# A nanobody against a PqqD family protein

The target is a PqqD family protein from Methylibium sp., or possibly one domain of it. Its modeled binding site is largely helical, with a patch of leucines and alanines bordered by charged side chains.

Target sequence: MSITIRRDDSLMVREVDGELVVLDTSSNLVHQFNRTAALIWRLCAAASPPEAMADALVEAFDVERQTALRDVAETMAKLRSLNLLADAS

Starting nanobody: QVQLVESGGGLVQAGGSLRLSCAASGSIDNIILTGWYRQAPGKQRELVAAIFKKGRIFYADSVKGRFTLSRDNAKNTVYLQMNSLKPEDTAVYYCNVETKRDYWGQGTQVTVSS

Predicted structure:
């Protein structure tokens, strides 16, 4: 898996109580991510594969793994739609 | 704040073994996972192995059967035993702890010569 968070200096990230606020200065948009999406963000930035992201969600939030896999897929699609991802092949 | 200290890296011939350690300098609450990532020159960082709070362990396919992750809760330390090392394992290895935020070590170099 070669997808990660966009790594330019246009993103300003602030963590508050496990949630994230991301200012994208290239688009002047502010994004808010709840604790679930914030965990996915951090693992994506670390270059973790989606399976490990799902396992982390199960561990952190005590959800069923199938639900976690769906949440990872949906969050990754959202990050892509917001132009927050980069292909790192 | 908490600092992660990696140790155990070095130069080793192919087929050899190394044991990496990651110790936290203070207490960390609500750990979701502790993991090892690596980054080789010109390559993207990849997850090598992670141990989750309840003890489940993830291994990348490329290291499965050769690397073993273990945890010593008394010493607040996580170990990566690397056996049957290959030149392809050459990389900087980073320790990571995930909570409501992430913590990273500075990295330890592993070099496997042929």
């Amino acid at each position: 898996m070669s997808i990660t968070i966009r790594r330019d200096d246009s993103l300003m990230v602030r963590e508050v109580d496990g949630e994230l606020v991301v200012l994208d200065t290239s688009s002047n948009l502010v994004h808010q991510f709840n604790r679930t999406a914030a965990l996915i963000w951090r693992l994506c930035a670390a270059a973790s594969p989606p399976e490990a992201m799902a396992d982390a969600l199960v561990e952190a939030f005590d959800v069923e793994r199938q639900t976690a896999l769906r949440d990872v897929a949906e969050t990754m699609a959202k990050l892509r739609s917001l132009n927050l991802l980069a292909d790192a092949s | 704040q908490v600092q992660l200290v990696e140790s155990g890296g070095g130069l080793v011939q192919a087929g050899g073994s190394l044991r990496l350690s990651c110790a936290a300098s203070g207490s960390i609450d609500n750990i979701i996972l502790t993991g090892w990532y690596r980054q080789a020159p010109g390559k993207q960082r990849e997850l090598v192995a992670a141990i989750f709070k309840k003890g489940r362990i993830f291994y990348a396919d490329s290291v499965k059967g050769r690397f073993t992750l273990s945890r010593d809760n008394a010493k607040n330390t996580v170990y990566l035993q690397m056996n049957s090392l290959k030149p392809e394992d050459t990389a900087v290895y980073y320790c990571n702890v995930e909570t409501k935020r992430d913590y990273w070590g500075q990295g330890t170099q592993v070099t496997v010569s042929s």

All structures and outcomes here are computed rather than measured, so every binding effect is a prediction. Each candidate is made from the best design so far, the incumbent, and compared with it. Residues belong to the binder unless identified as the target's.

## Arg56 to Asn, Thr99 to Tyr, Lys100 to Arg

Arg56 and Lys100 form salt bridges with target Asp55 and Asp17, respectively, and the Thr99 backbone hydrogen-bonds to target Arg42. The binder bearing these mutations is predicted to stick far worse than the starting design. No reliable pose emerges, although losing the Arg56 bridge may contribute.

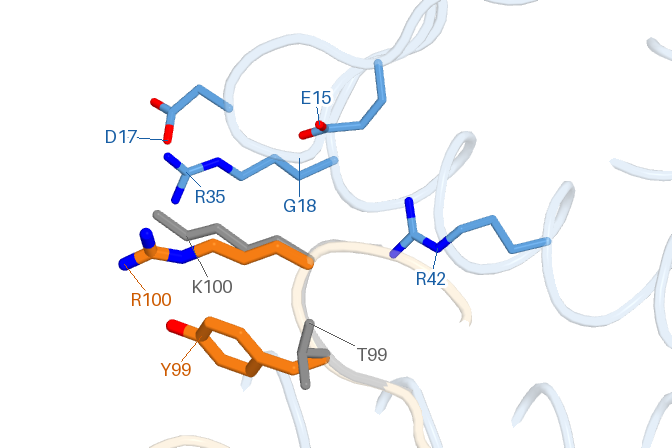
Lys100 to Arg and Thr99 to Tyr, overlaid on the earlier pose, with old side chains gray, new ones orange, and target residues including Asp17 and Arg42 blue. Throughout, dashed lines are the polar contacts of just the one model drawn; the text goes by what most predictions agree on, which may be fewer bonds.

## Leu33 to Phe, Phe52 to Tyr, Lys100 to Phe

Leu33 in CDR1 grazes target Leu43 and Ala56, while Phe52 in CDR2 rests on target Asp55, Ala56 and Glu59. Lys100 in CDR3 has its salt bridge but lies near the positive target Arg35. Together, the mutations push predicted binding sharply upward, and this candidate becomes the incumbent.

Phe33 packs where leucine only grazed, and Tyr52 adds a hydrogen bond to the backbone of target Ala52. Phe100 lies against target Arg35, Ala60 and Phe61. Fuller packing and the added bond plausibly explain the gain, but no mutation can be credited alone.

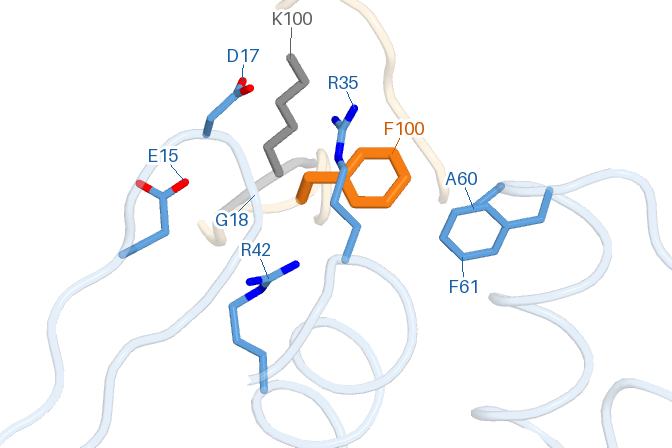
Lys100 to Phe, with target Asp17, Arg35, Ala60 and Phe61.

## Lys54 to Ser, Thr99 to Asn

Lys54 touches target Glu59 and pairs with target Asp62, while Thr99 now has no steady partner. This variant gains predicted affinity and is carried forward. Ser54 gives up the salt bridge but keeps its backbone bond to target Glu59 and adds a side-chain bond, which may favor a short polar residue here. Asn99 makes no lasting contact, though an indirect contribution is possible.

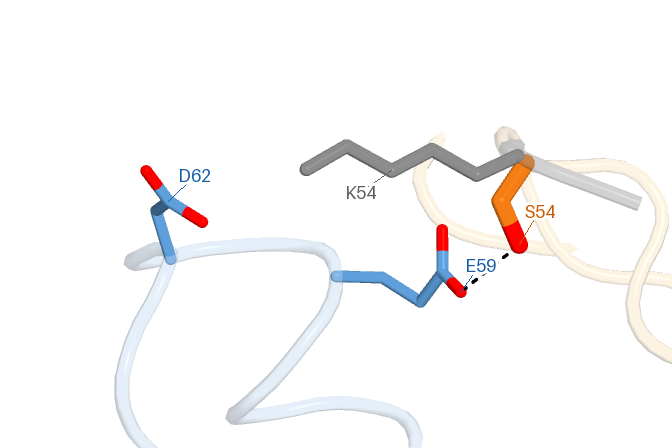
Lys54 to Ser, with target Glu59 and Asp62.

## Phe33 to Arg, Tyr52 to Ile, Phe100 to Tyr

Phe33 contacts target Leu43 and Ala56, Tyr52 lies along the target helix around Ala56, and Phe100 reaches target Phe61. For this binder, replacing all three greatly hinders predicted binding. The pose is uncertain, but a charge on the nonpolar patch and the loss of the Tyr52 ring are plausible causes.

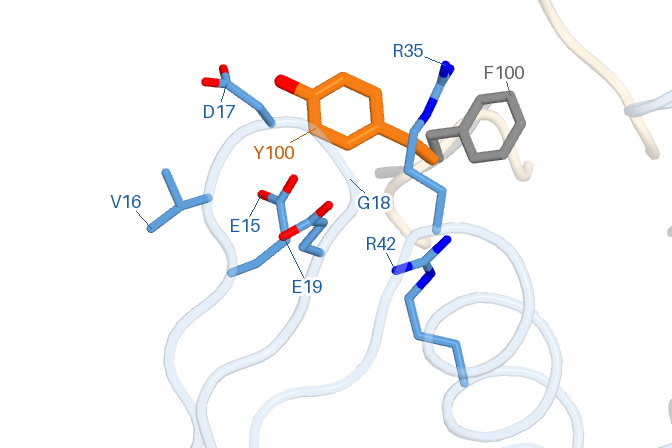
Phe100 to Tyr, overlaid on the earlier pose near target Gly18, Arg35 and Arg42.

## Ile32 to Leu, Ser54 to Tyr, Arg56 to Trp

Ile32 nestles against target Leu39, Ala56 and Ala60, while Ser54 and Arg56 engage target Glu59 and Asp55. When these three change, modeled binding worsens greatly. No convincing complex forms, perhaps because two bulky rings displace polar partners of the target's acids.

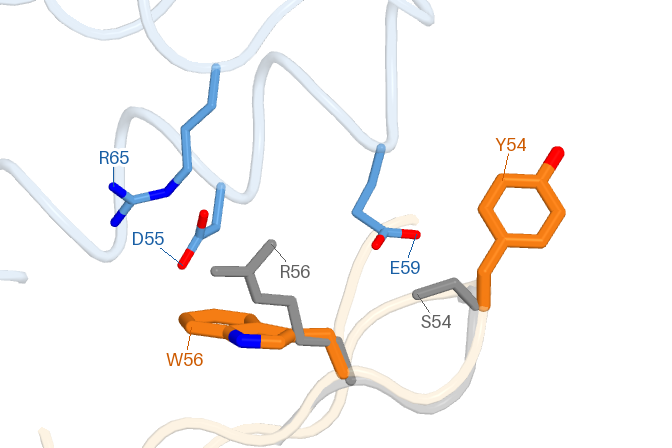
Arg56 to Trp and Ser54 to Tyr, overlaid on the earlier pose near target Asp55, Glu59 and Arg65.

## Ile32 to His, Arg56 to Tyr, Glu98 to Gln

Ile32 covers the nonpolar patch, Arg56 pairs with target Asp55, and Glu98 pairs with target Arg42 while touching target Leu39. Due to these mutations, the predicted interaction is severely undermined. New contacts cannot be assigned, but removing two salt bridges while making position 32 more polar is probably costly.

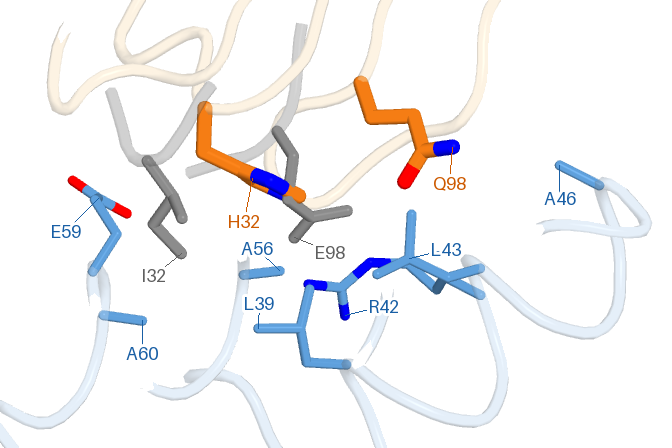
Ile32 to His and Glu98 to Gln, with target Leu39, Arg42, Ala56 and Ala60.

## Tyr52 to Glu, Ser54 to Lys

Tyr52 lies against target Asp55 and Glu59, and Ser54 bonds to the latter. The binder bearing this pair is expected to stick far worse than the incumbent, and its placement is unresolved. Earlier incumbents tolerate Lys54, so suspicion falls on Glu52, which would put an acid between two target acids.

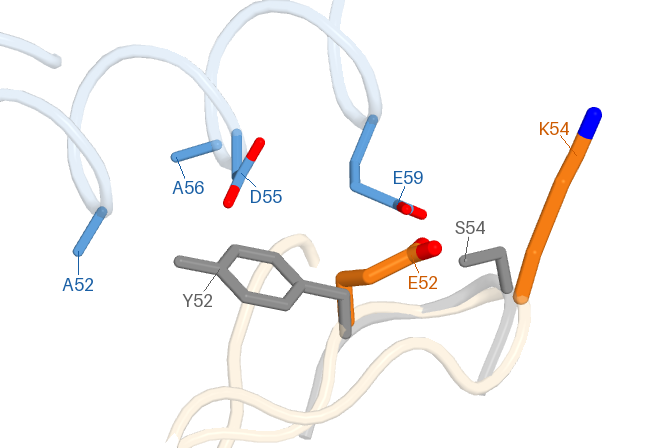
Tyr52 to Glu and Ser54 to Lys, overlaid on the earlier pose near target Asp55 and Glu59.

## Ile32 to Val, Ser54 to Gly, Arg101 to Tyr

Ile32 reaches target Leu39, Ser54 bonds to target Glu59, and Arg101 only brushes target Glu15 and Arg42. This combination pushes computed binding steeply downward. Tyr101 gains contact with target Glu15, but Val32 no longer reaches the leucine and Gly54 keeps only its backbone bond. The Lys53 backbone also loses its bond to target Glu59. These small losses may add up.

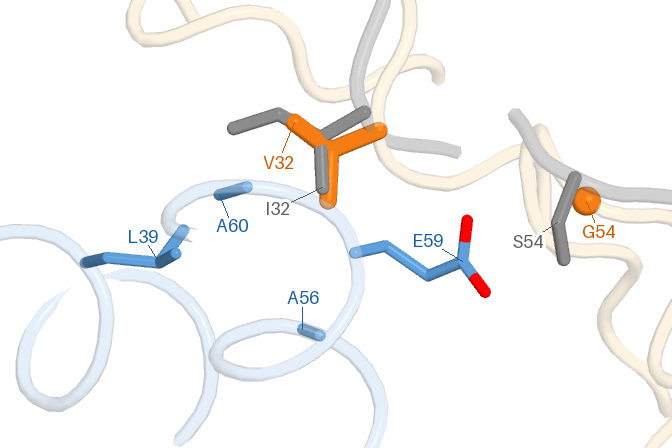
Ile32 to Val and Ser54 to Gly, with target Leu39, Ala56, Glu59 and Ala60.

## Phe33 to Lys, Ser54 to Asp, Glu98 to His

Phe33 rests on target Leu43, while Ser54 and Glu98 hold target Glu59 and Arg42. This variant loses much of its predicted affinity and has no dependable pose. Lysine on a nonpolar surface and aspartate beside target Glu59 are both likely mismatches.

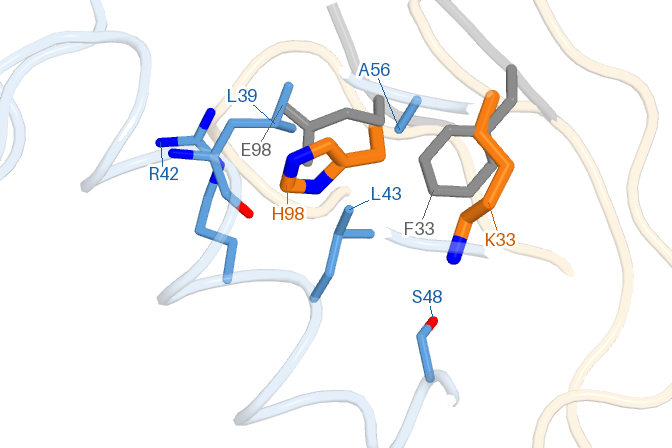
Glu98 to His and Phe33 to Lys, overlaid on the earlier pose near target Leu39, Arg42 and Leu43.

## Lys53 to Arg, Phe58 to Met

Lys53 hydrogen-bonds with target Glu59, and Phe58 leans on target Pro49. For this binder, the pair is roughly neutral for predicted binding, and the incumbent stays. Arg53 retains a bond to the backbone of target Glu59, while Met58 finds no steady partner, suggesting that the proline contact is dispensable.

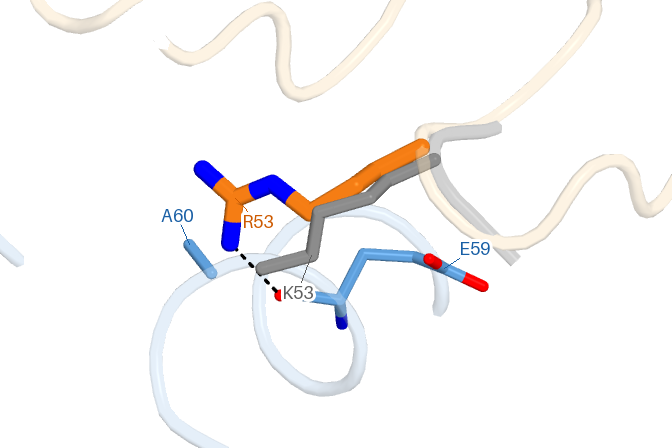
Lys53 to Arg, with target Glu59 and Ala60.

## Tyr52 to Asp, Arg56 to Lys, Phe100 to Arg

Tyr52 and Arg56 both meet target Asp55, and Phe100 lies against target Arg35. With these mutations, computed binding worsens greatly. There is no trustworthy geometry to inspect, but Asp52 and Arg100 would each face a like charge.

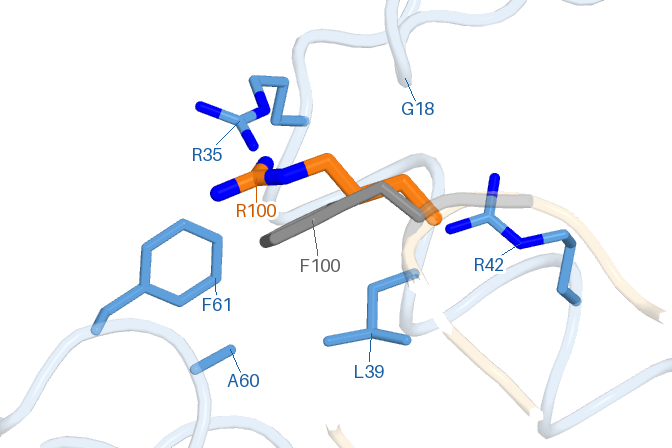
Phe100 to Arg, overlaid on the earlier pose near target Arg35, Arg42 and Phe61.

## Tyr52 to Glu, Glu98 to Arg, Arg101 to Gly

Tyr52 covers the target's acidic helix, Glu98 pairs with target Arg42, and Arg101 makes only glancing contact. Due to this set, the modeled interaction is badly undermined, leaving no settled pose. Repulsion is a reasonable explanation, at Glu52 as before and between Arg98 and target Arg42.

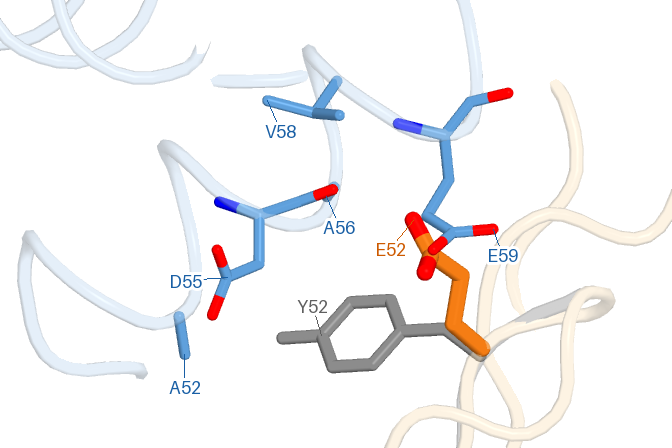
Tyr52 to Glu, overlaid on the earlier pose near target Asp55, Ala56 and Glu59.

## Arg56 to His, Phe100 to Asp, Arg101 to Ser

Arg56 bridges to target Asp55, Phe100 contacts target Arg35, Ala60 and Phe61, and Arg101 is peripheral. The binder bearing these mutations is predicted to stick worse than the incumbent. His56 hydrogen-bonds to target Asp55, Asp100 forms a salt bridge with target Arg35, and Ser101 remains marginal. The new polar contacts apparently do not repay the lost ring packing and Arg56 bridge.

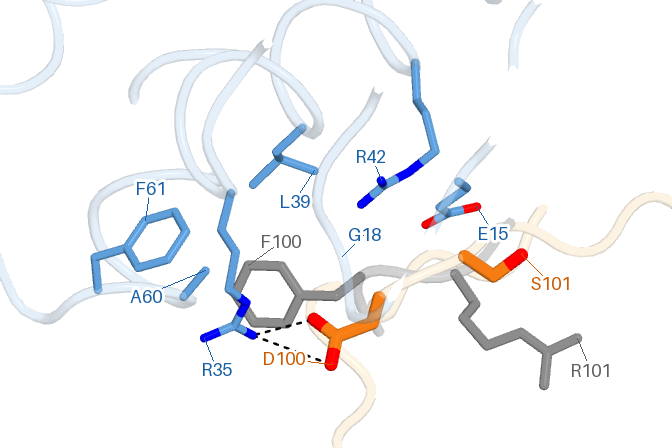
Phe100 to Asp and Arg101 to Ser, with target Glu15, Arg35, Arg42 and Phe61.

## Lys53 to Gly, Ser54 to Arg, Glu98 to Gln

Lys53 and Ser54 both hold target Glu59, while Glu98 pairs with target Arg42. These mutations drive predicted binding far downward. Without a credible pose the cause stays open, though the changes may disturb CDR2's hold on the glutamate.

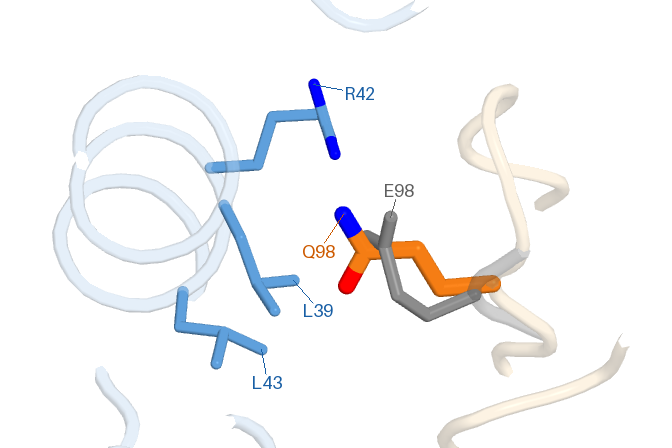
Glu98 to Gln, overlaid on the earlier pose near target Leu39, Arg42 and Leu43.

## Lys53 to Arg, Phe58 to Met, Glu98 to Leu

Lys53 and Phe58 contact target Glu59 and Pro49, and Glu98 touches target Leu39 alongside its salt bridge. This variant gains predicted affinity and becomes the incumbent.

Leu98 packs against target Leu39, Arg42 and Leu43, while Phe100 trades target Ala60 for target Gly18 and Leu39. Because the other two mutations are about neutral as a pair, the gain can be traced to Leu98 in this setting. Extending the nonpolar contact seems worth more than the salt bridge, perhaps because a partly buried carboxylate must shed water.

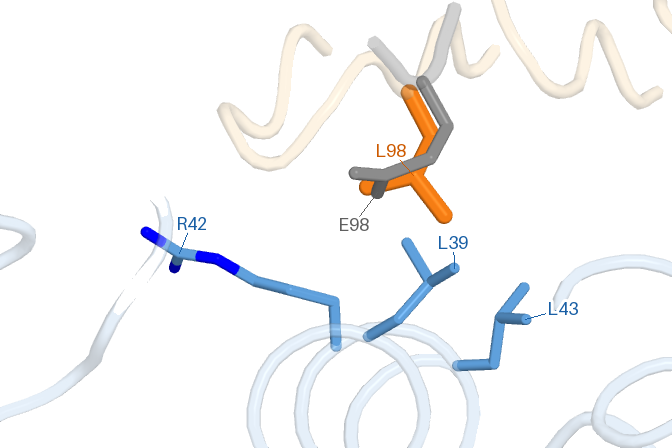
Glu98 to Leu, with target Leu39, Arg42 and Leu43.

## Ile32 to Thr, Phe33 to Tyr

Ile32 contacts target Leu39, Ala56 and Ala60, and Phe33 contacts target Leu43. For this binder, the two mutations strongly hinder predicted binding. Tyr33 keeps its leucine contact, but Thr32 loses target Leu39, as valine does. Shorter reach and two hydroxyls near a nonpolar surface probably contribute.

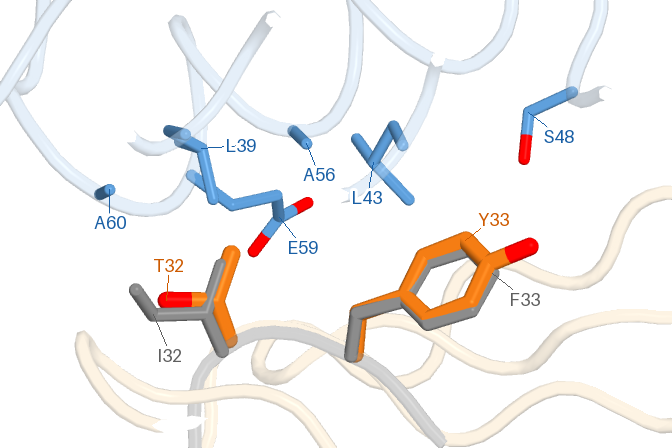
Ile32 to Thr and Phe33 to Tyr, with target Leu39, Leu43, Ala56 and Ala60.

## Phe100 to Lys, Asp102 to Ser

Phe100 touches target Gly18, Arg35, Leu39 and Phe61, and Asp102 rests against target Arg42. With this pair, predicted binding roughly holds, and the incumbent stays. Lys100 recovers its salt bridge to target Asp17 and its backbone bond to target Arg42, which Ser102 also touches. These contacts may offset the loss of the ring and of a bridge between Arg101 and target Glu15.

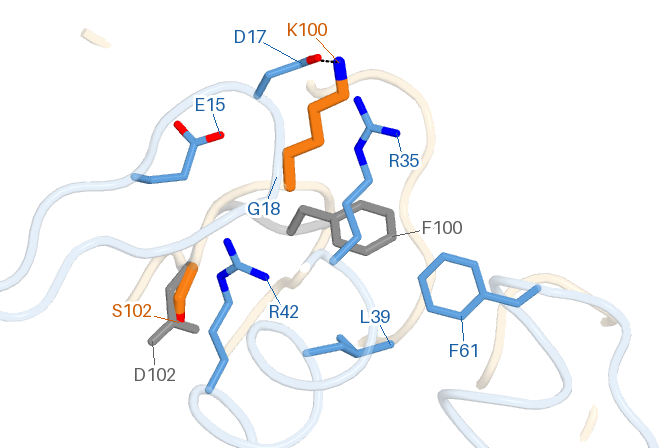
Phe100 to Lys and Asp102 to Ser, with target Asp17, Arg35, Arg42 and Phe61.

## The resulting design and the target's preferences

The best design overall is the candidate that adds Arg53, Met58 and Leu98 to the inherited Phe33, Tyr52, Ser54, Asn99 and Phe100. It is predicted to bind far better than the start, with a confidently modeled interface.

Final nanobody: QVQLVESGGGLVQAGGSLRLSCAASGSIDNIIFTGWYRQAPGKQRELVAAIYRSGRIMYADSVKGRFTLSRDNAKNTVYLQMNSLKPEDTAVYYCNVLNFRDYWGQGTQVTVSS

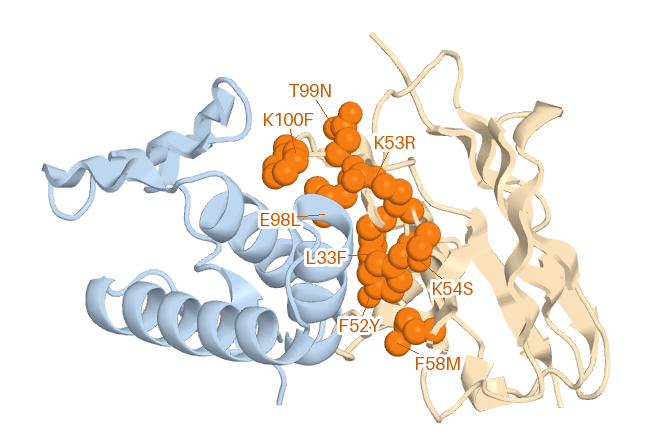
The final complex, with the target pale blue, the binder pale orange, and side chains that differ from the start as orange spheres.

The predictions favor a hydrophobic center, with Ile32, Phe33 and Leu98 covering target Leu39, Leu43 and nearby alanines. Along the acidic helix, they favor the ring and hydroxyl of Tyr52, a small hydrogen-bonding residue at 54 for target Glu59, and Arg56 opposite target Asp55. Framework residues Tyr37, Gln44, Arg45, Leu47 and Trp104 add contacts whose importance is untested.

Positions 53 and 58 accept conservative changes, and position 100 accommodates phenylalanine or, alongside Ser102, lysine. The predictions argue against shorter or polar residues at 32, positive charge at 33, acids at 52, and arginine at 98 facing target Arg42. Most of these preferences are inferred from mutations made together, and the leucine at 98 has the most direct support.